Researcher: The target is a PRC-barrel domain-containing protein from Bacillota: MAKASDLRKDVIDIRTGRRLGELIDVEIDEKSGRITAIIVPGEGRWFGLWGGGPDIVIPWTKIVCIGPDCILVEIERPMPV

The starting binder is a nanobody of 124 residues: EVQLVESGGGLVQPGGSLRLSCAASRFTSSLRGMYWVRQAPGKGLEWVSEITAFFGTTKYPDSVKGRFTISRDNAKNTLYLQMNSLRPEDTAVYYCAAIKGYHVDWDYDDYDYRGQGTLVTVSS

Predicted starting complex, target first:
């Protein structure tokens, strides 16, 4: 039986090979109880805020594989800064 | 229609403590993370803390780490910021904010909601 906290792994974009960060949260549909997205930390100045930015939301449908050490995702392009 | 109302600001001496509150009309699943940001006189906005929606992961910049603590009470739809060891440079208007975040599907979102702010003045 897996716990949601077991998802707290490095998230890697298979298209670029880049580490997007460690999963810090999930998005849940409250009605169904299903995870709809995973959340990794925002980097840089996504809103012009110093010291960080909004977190990055990766829809569950972008997950290719949840491995023992990392979560592999396929995203088409990063959000603009 | 999320409305955010900050309170708890005031005048405090250096080294003192304050707890800020942020009452939300709806706290819930349409929001991914909650933030405290601040704006010092004549300066831009500075992020000072975040708490994530599901896991409750907290984050702080180095300028406040160890002194500020974000928390929330989902039953009361209230976000808190406990500020300890306050310094004159912490003087600012403090806002709570809720942000949808950026989707990797290029559905660009800005922050959706910010309150009116509460003034914190740290001075002798």
């Amino acid at each position: 039986m897996a716990k949601a906290s077991d998802l707290r792994k490095d998230v890697i974009d298979i298209r670029t090979g880049r580490r997007l960060g460690e999963l810090i949260d999930v998005e849940i549909d409250e009605k169904s109880g299903r995870i709809t997205a995973i959340i990794v930390p925002g980097e840089g100045r996504w809103f012009g805020l110093w010291g960080g930015g909004p977190d990055i939301v990766i829809p569950w449908t972008k997950i290719v594989c949840i491995g023992p050490d990392c979560i592999l995702v396929e995203i088409e392009r990063p959000m603009p800064v | 229609e999320v409305q955010l109302v900050e309170s708890g600001g005031g005048l405090v001496q250096p080294g003192g403590s304050l707890r800020l509150s942020c009452a939300a009309s709806r706290f819930t699943s349409s929001l991914r993370g909650m933030y405290w940001v601040r704006q010092a006189p004549g300066k831009g906005l500075e992020w000072v803390s975040e708490i994530t929606a599901f896991f409750g992961t907290t984050k702080y910049p180095d300028s406040v780490k160890g002194r500020f603590t974000i928390s929330r009470d989902n039953a009361k739809n209230t976000l808190y910021l406990q500020m300890n060891s306050l310094r004159p440079e912490d003087t600012a208007v403090y806002y709570c904010a809720a942000i949808k975040g950026y989707h990797v599907d290029w559905d660009y979102d800005d922050y959706d909601y910010r309150g009116q702010g509460t003034l914190v003045t740290v001075s002798s």

How does it sit on the target?

Modeller: Its CDR2 loop hydrogen-bonds to target D25, with binder F54 and F55 nestled among nearby residues. In CDR3, Y102 and V104 pair backbone to backbone with the target strand carrying D55 and V57. Numbering is sequential along each chain, without an antibody scheme. All structures and binding outcomes here are computed rather than measured.

Researcher: Take G to R at binder position 33. Is that mutant affinity-enhancing, affinity-reducing or neutral?

Modeller: Affinity-enhancing, by prediction. The CDR1 glycine has no stable contact, whereas arginine forms a salt bridge with target D55. The pose shifts, and binder E50 no longer sits near that same negative charge, which may also help. This mutant becomes the template, the best design so far, on which further swaps are made.

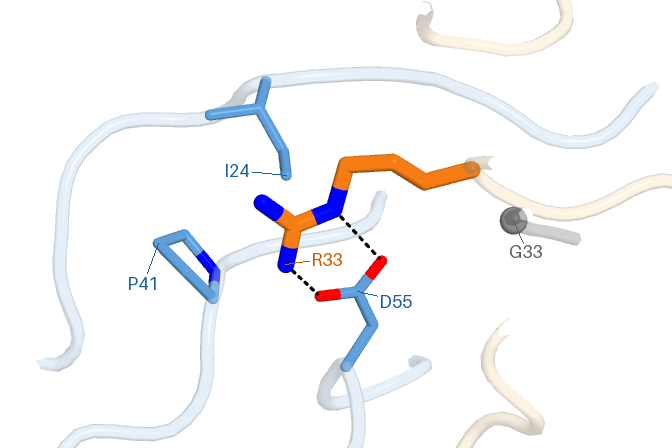
G to R at position 33 beside target I24, P41 and D55, with the old side chain gray, the new one orange and target residues blue. These views use one predicted model apiece and draw its polar contacts as dashes; the text goes by what most predictions agree on, which may be fewer bonds.

Researcher: With Y to P at position 108, is the binder stronger or weaker than the template?

Modeller: Weaker in the model, so tyrosine stays. Neither residue makes a lasting target contact, leaving the loss unexplained by contacts. Proline may restrict the shape of CDR3.

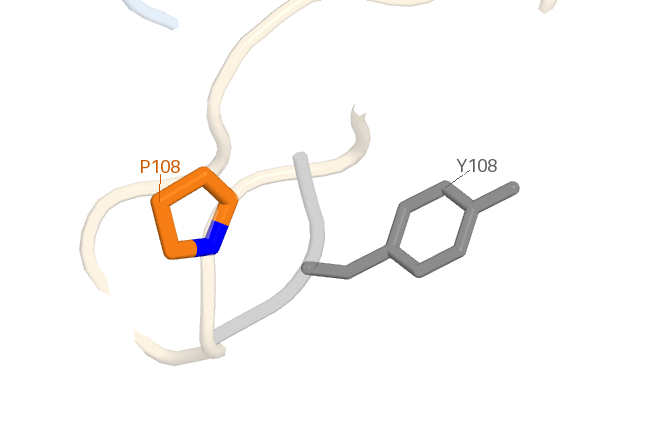
Y to P at position 108, with no target residue near enough to draw.

Researcher: What's the likely effect of F to P at position 54?

Modeller: A large predicted loss in binding, so F54 is kept. Its ring lies against target V26 and I28, and its backbone hydrogen-bonds to D25. The mutant cannot be placed reliably. Proline lacks both the aromatic ring and a backbone NH, and either could matter.

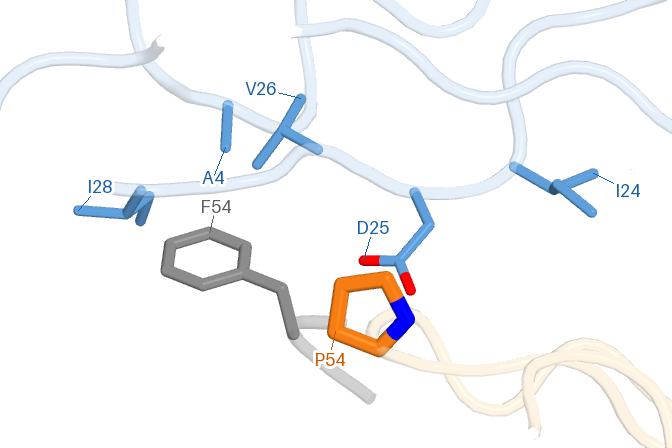
F to P at position 54, near target D25, V26 and I28.

Researcher: In which direction do S to D at position 30 and Y to F at position 111 together push binding?

Modeller: Sharply downward, as computed, and neither is kept. Binder S30 hydrogen-bonds to target E27, while Y111 has no consistent partner. Aspartate might repel E27, but the mutant's pose is uncertain and neither swap can be blamed alone.

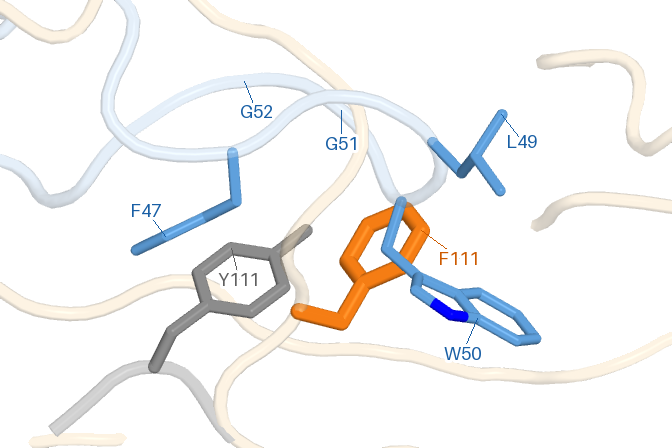
Y to F at position 111, with the mutant overlaid on the earlier pose near target F47, L49 and W50.

Researcher: With R to Y at position 33 and Y to L at position 113, does the binder become less sticky?

Modeller: Yes, it is predicted to be far less sticky, so the template stands. Binder R33 pairs with target D55, whereas Y113 only grazes target W50. Losing the salt bridge is a plausible cause, though the swaps come together and yield no trustworthy pose.

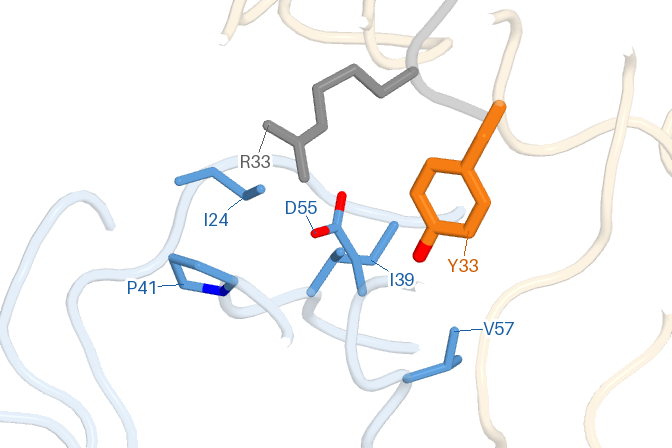
R to Y at position 33, near target I24, D55 and V57.

Researcher: How would you classify W to E at position 106?

Modeller: As affinity-enhancing in the model, and it joins the template. The CDR3 tryptophan merely brushes target R77, while glutamate rests against P59. Next door, binder D105 gains packing with target K62 and I75 and a hydrogen bond to the E76 backbone. Shedding the bulky ring may let the loop settle closer.

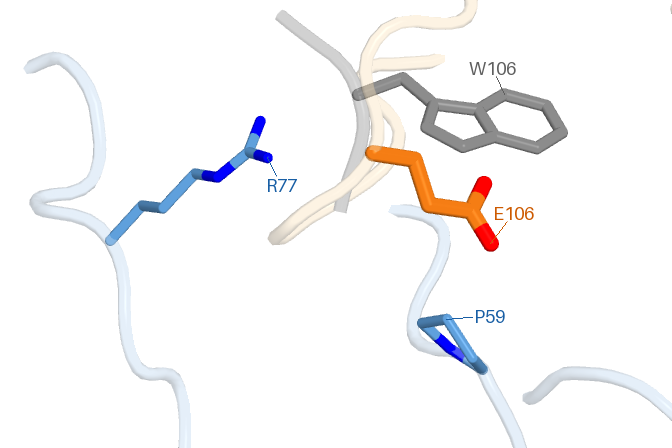
W to E at position 106, near target P59 and R77.

Researcher: Do T to A at position 52 and A to V at position 97 make a stronger binder or a weaker one?

Modeller: A much weaker one is predicted, and both are dropped. Binder T52 leans on target D25, which alanine hardly reaches. Valine at 97 improves contact with target W50, and binder F54 picks up target A4. The lost threonine contact may outweigh those gains, or valine may fit poorly at the base of CDR3.

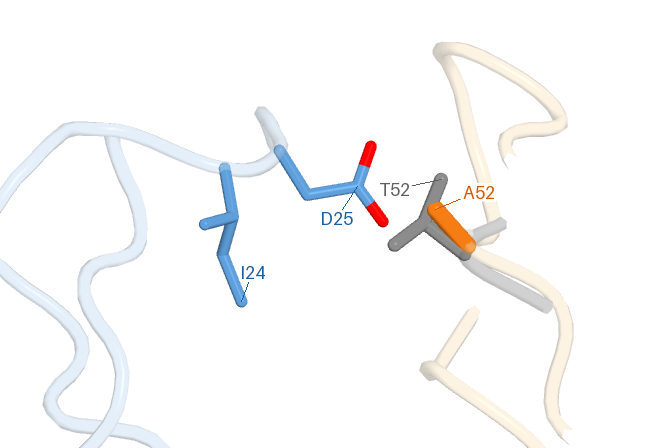
T to A at position 52, near target I24 and D25.

Researcher: What should I expect from H to V at position 103?

Modeller: No real change in predicted binding. Histidine sits against target V57, and valine touches both V57 and P59. It suits that nonpolar patch but brings no clear advantage, so the template keeps histidine.

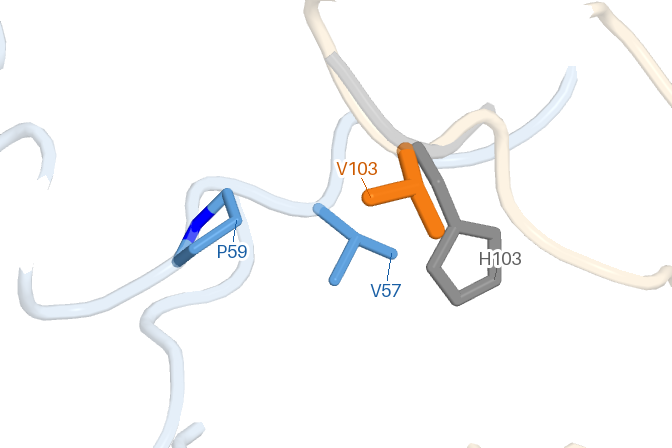
H to V at position 103, near target V57 and P59.

Researcher: Which way does G to Q at position 101 move binding?

Modeller: Upward, by prediction. Glycine only skims target P54, D55 and V57, while glutamine lays its side chain against V57. It probably fills space beside the paired strands. Q101 is carried forward.

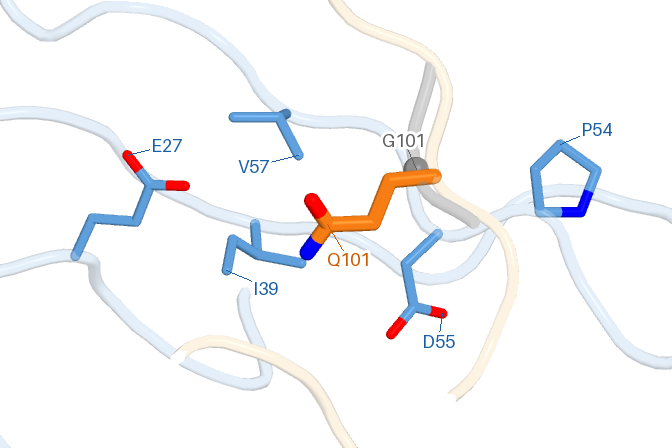
G to Q at position 101, near target P54, D55 and V57.

Researcher: Does combining H to V at position 103 with D to M at position 112 make the binder less sticky?

Modeller: No, it is modelled as stickier, and both enter the template. Valine again adds target P59 to its V57 contact. Binder D112 scarcely meets target W50, whereas methionine lies against W46. Binder Y35 and V37 also gain target F47, although Y35 gives up W46. Since the valine swap was neutral alone, methionine beside the aromatic loop is the likelier contributor, but that comparison used an earlier template.

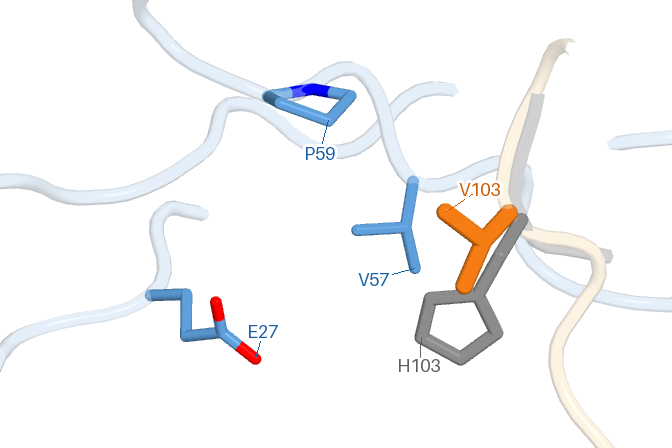
H to V at position 103, near target E27, V57 and P59.

Researcher: Classify the mutant with V to W at position 103 and D to M at position 110.

Modeller: Strongly affinity-reducing, as predicted, so neither stays. Tryptophan touches the same target residues as valine. Methionine keeps contact with target W46 and adds G53 and P54, but forfeits the aspartate's hydrogen bond to W46. Binder Y35 and I99 also lose target F47. The missing bond or the added bulk could be responsible.

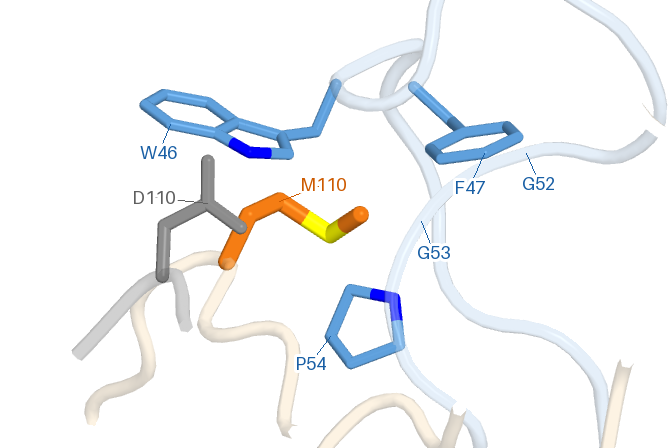
D to M at position 110, with the old binder overlaid on the new pose near target W46, G53 and P54.

Researcher: Is the mutant with Y to V at position 102 stronger or weaker than the template?

Modeller: Far weaker in the prediction, so Y102 remains. Valine preserves the backbone bonds to target D55 and V57, but touches P54 in place of I56, M79 and P80. Strand pairing alone seems insufficient without a side chain that reaches those hydrophobic residues.

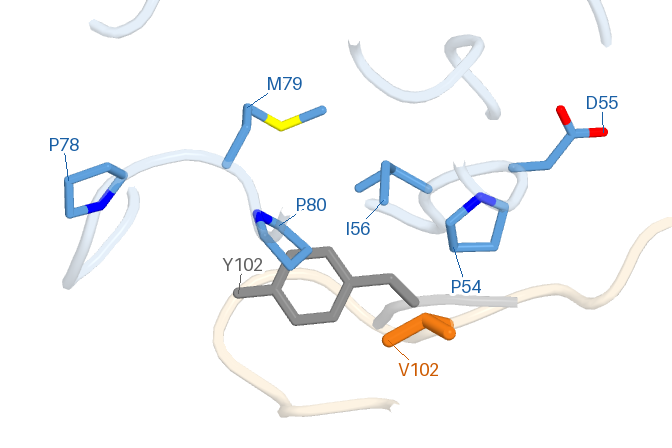
Y to V at position 102, near target P54, I56, M79 and P80.

Researcher: What's the likely effect of Q to G at position 101?

Modeller: A loss in binding is expected, and glutamine stays. Going back to glycine reduces the packing against target V57 to a glancing touch. Binder R32 gains a salt bridge with target E27, apparently too little to compensate.

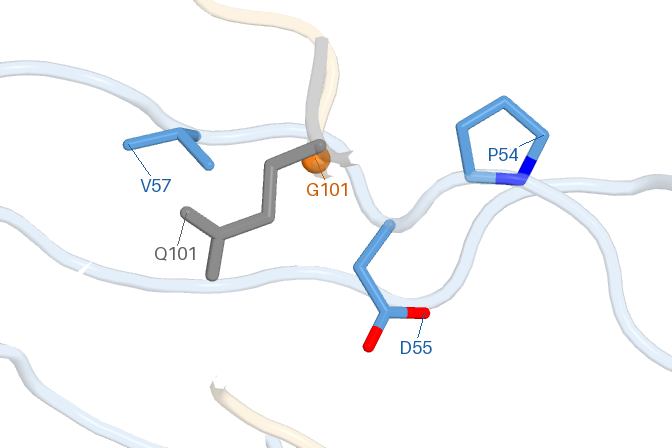
Q to G at position 101, near target P54, D55 and V57.

Researcher: Where does Y to H at position 35 push binding?

Modeller: Downward in the model, so the template is unchanged. Both rings meet target F47, but binder E46 and W47 lose target W50, and binder I99 loses target W46, while other contacts form. The smaller, more polar histidine may support this aromatic cluster less well.

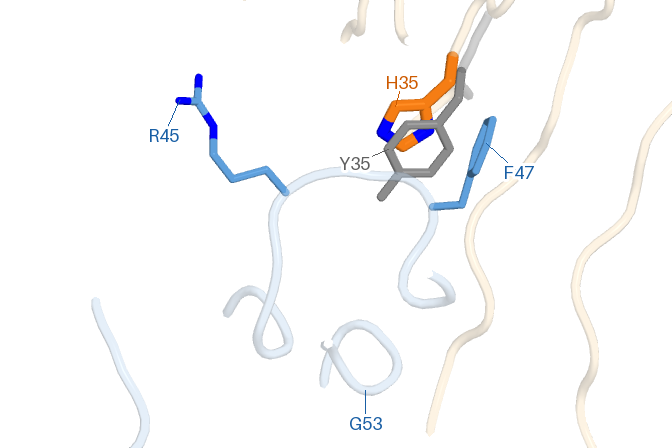
Y to H at position 35, near target R45, F47 and G53.

Researcher: With Y to N at position 108, does the binder become less sticky?

Modeller: Yes, less sticky by prediction, and the swap is set aside. In the current template, Y108 rests against target P54. Asparagine finds no lasting partner, probably because it is too short and polar to cover the proline ring.

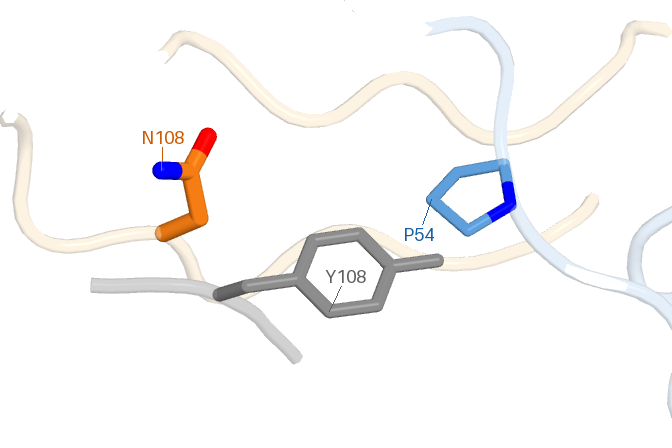
Y to N at position 108, near target P54.

Researcher: And how does Y to F at position 108 classify?

Modeller: As strongly affinity-reducing, computationally, so tyrosine stays. Phenylalanine contacts target P80 instead of P54, and binder Y35 and V37 lose target F47. The hydroxyl may help orient the ring or the loop, though the contacts do not explain why this loss exceeds asparagine's.

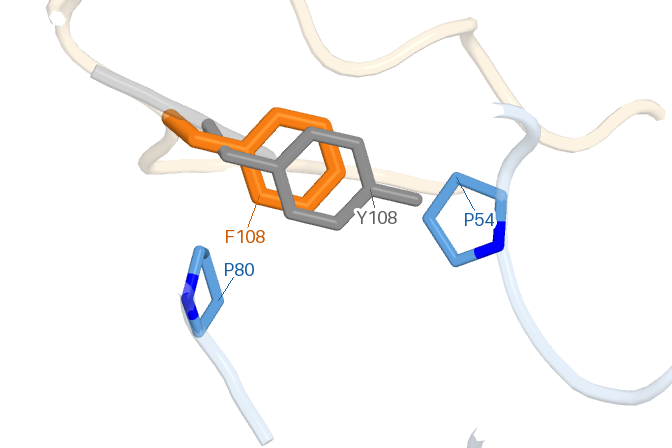
Y to F at position 108, near target P54 and P80.

Researcher: Which design is best overall?

Modeller: The template carrying R33, Q101, V103, E106 and M112. It is predicted to bind far better than the start, with a confidently modelled interface.

Its sequence is: EVQLVESGGGLVQPGGSLRLSCAASRFTSSLRRMYWVRQAPGKGLEWVSEITAFFGTTKYPDSVKGRFTISRDNAKNTLYLQMNSLRPEDTAVYYCAAIKQYVVDEDYDDYMYRGQGTLVTVSS

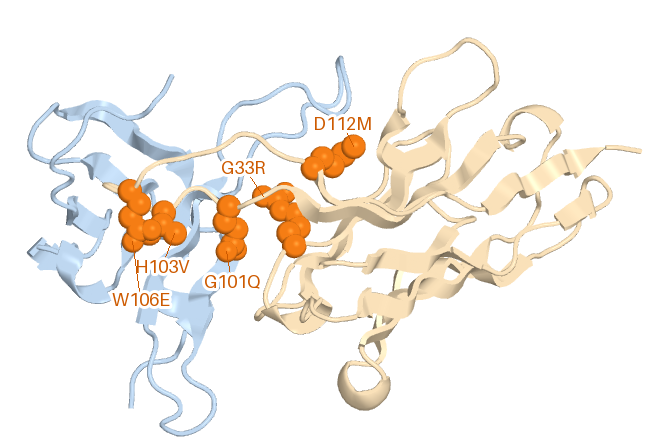
The whole final complex, with the target pale blue, the binder pale orange and side chains that differ from the start as orange spheres.

Researcher: What does this target want from a binder?

Modeller: The predictions favor a positive charge at binder position 33, facing target D55, and a CDR2 with threonine at 52 and aromatic rings at 54 and 55 around target D25. They favor CDR3 backbone pairing with target D55 and V57, supported by glutamine at 101, tyrosine at 102 and valines at 103 and 104. Beyond that, glutamate is preferred to tryptophan at 106, while binder D105 and D107 pair with target K62 and R77.

Around the target's aromatic loop of W46, F47 and W50, they favor hydrophobic surface from binder Y35, V37, W47, I99 and M112, plus the hydrogen bond from D110. They disfavor proline at 54, smaller side chains at 35, 101 or 102, and proline, asparagine or even phenylalanine in place of Y108.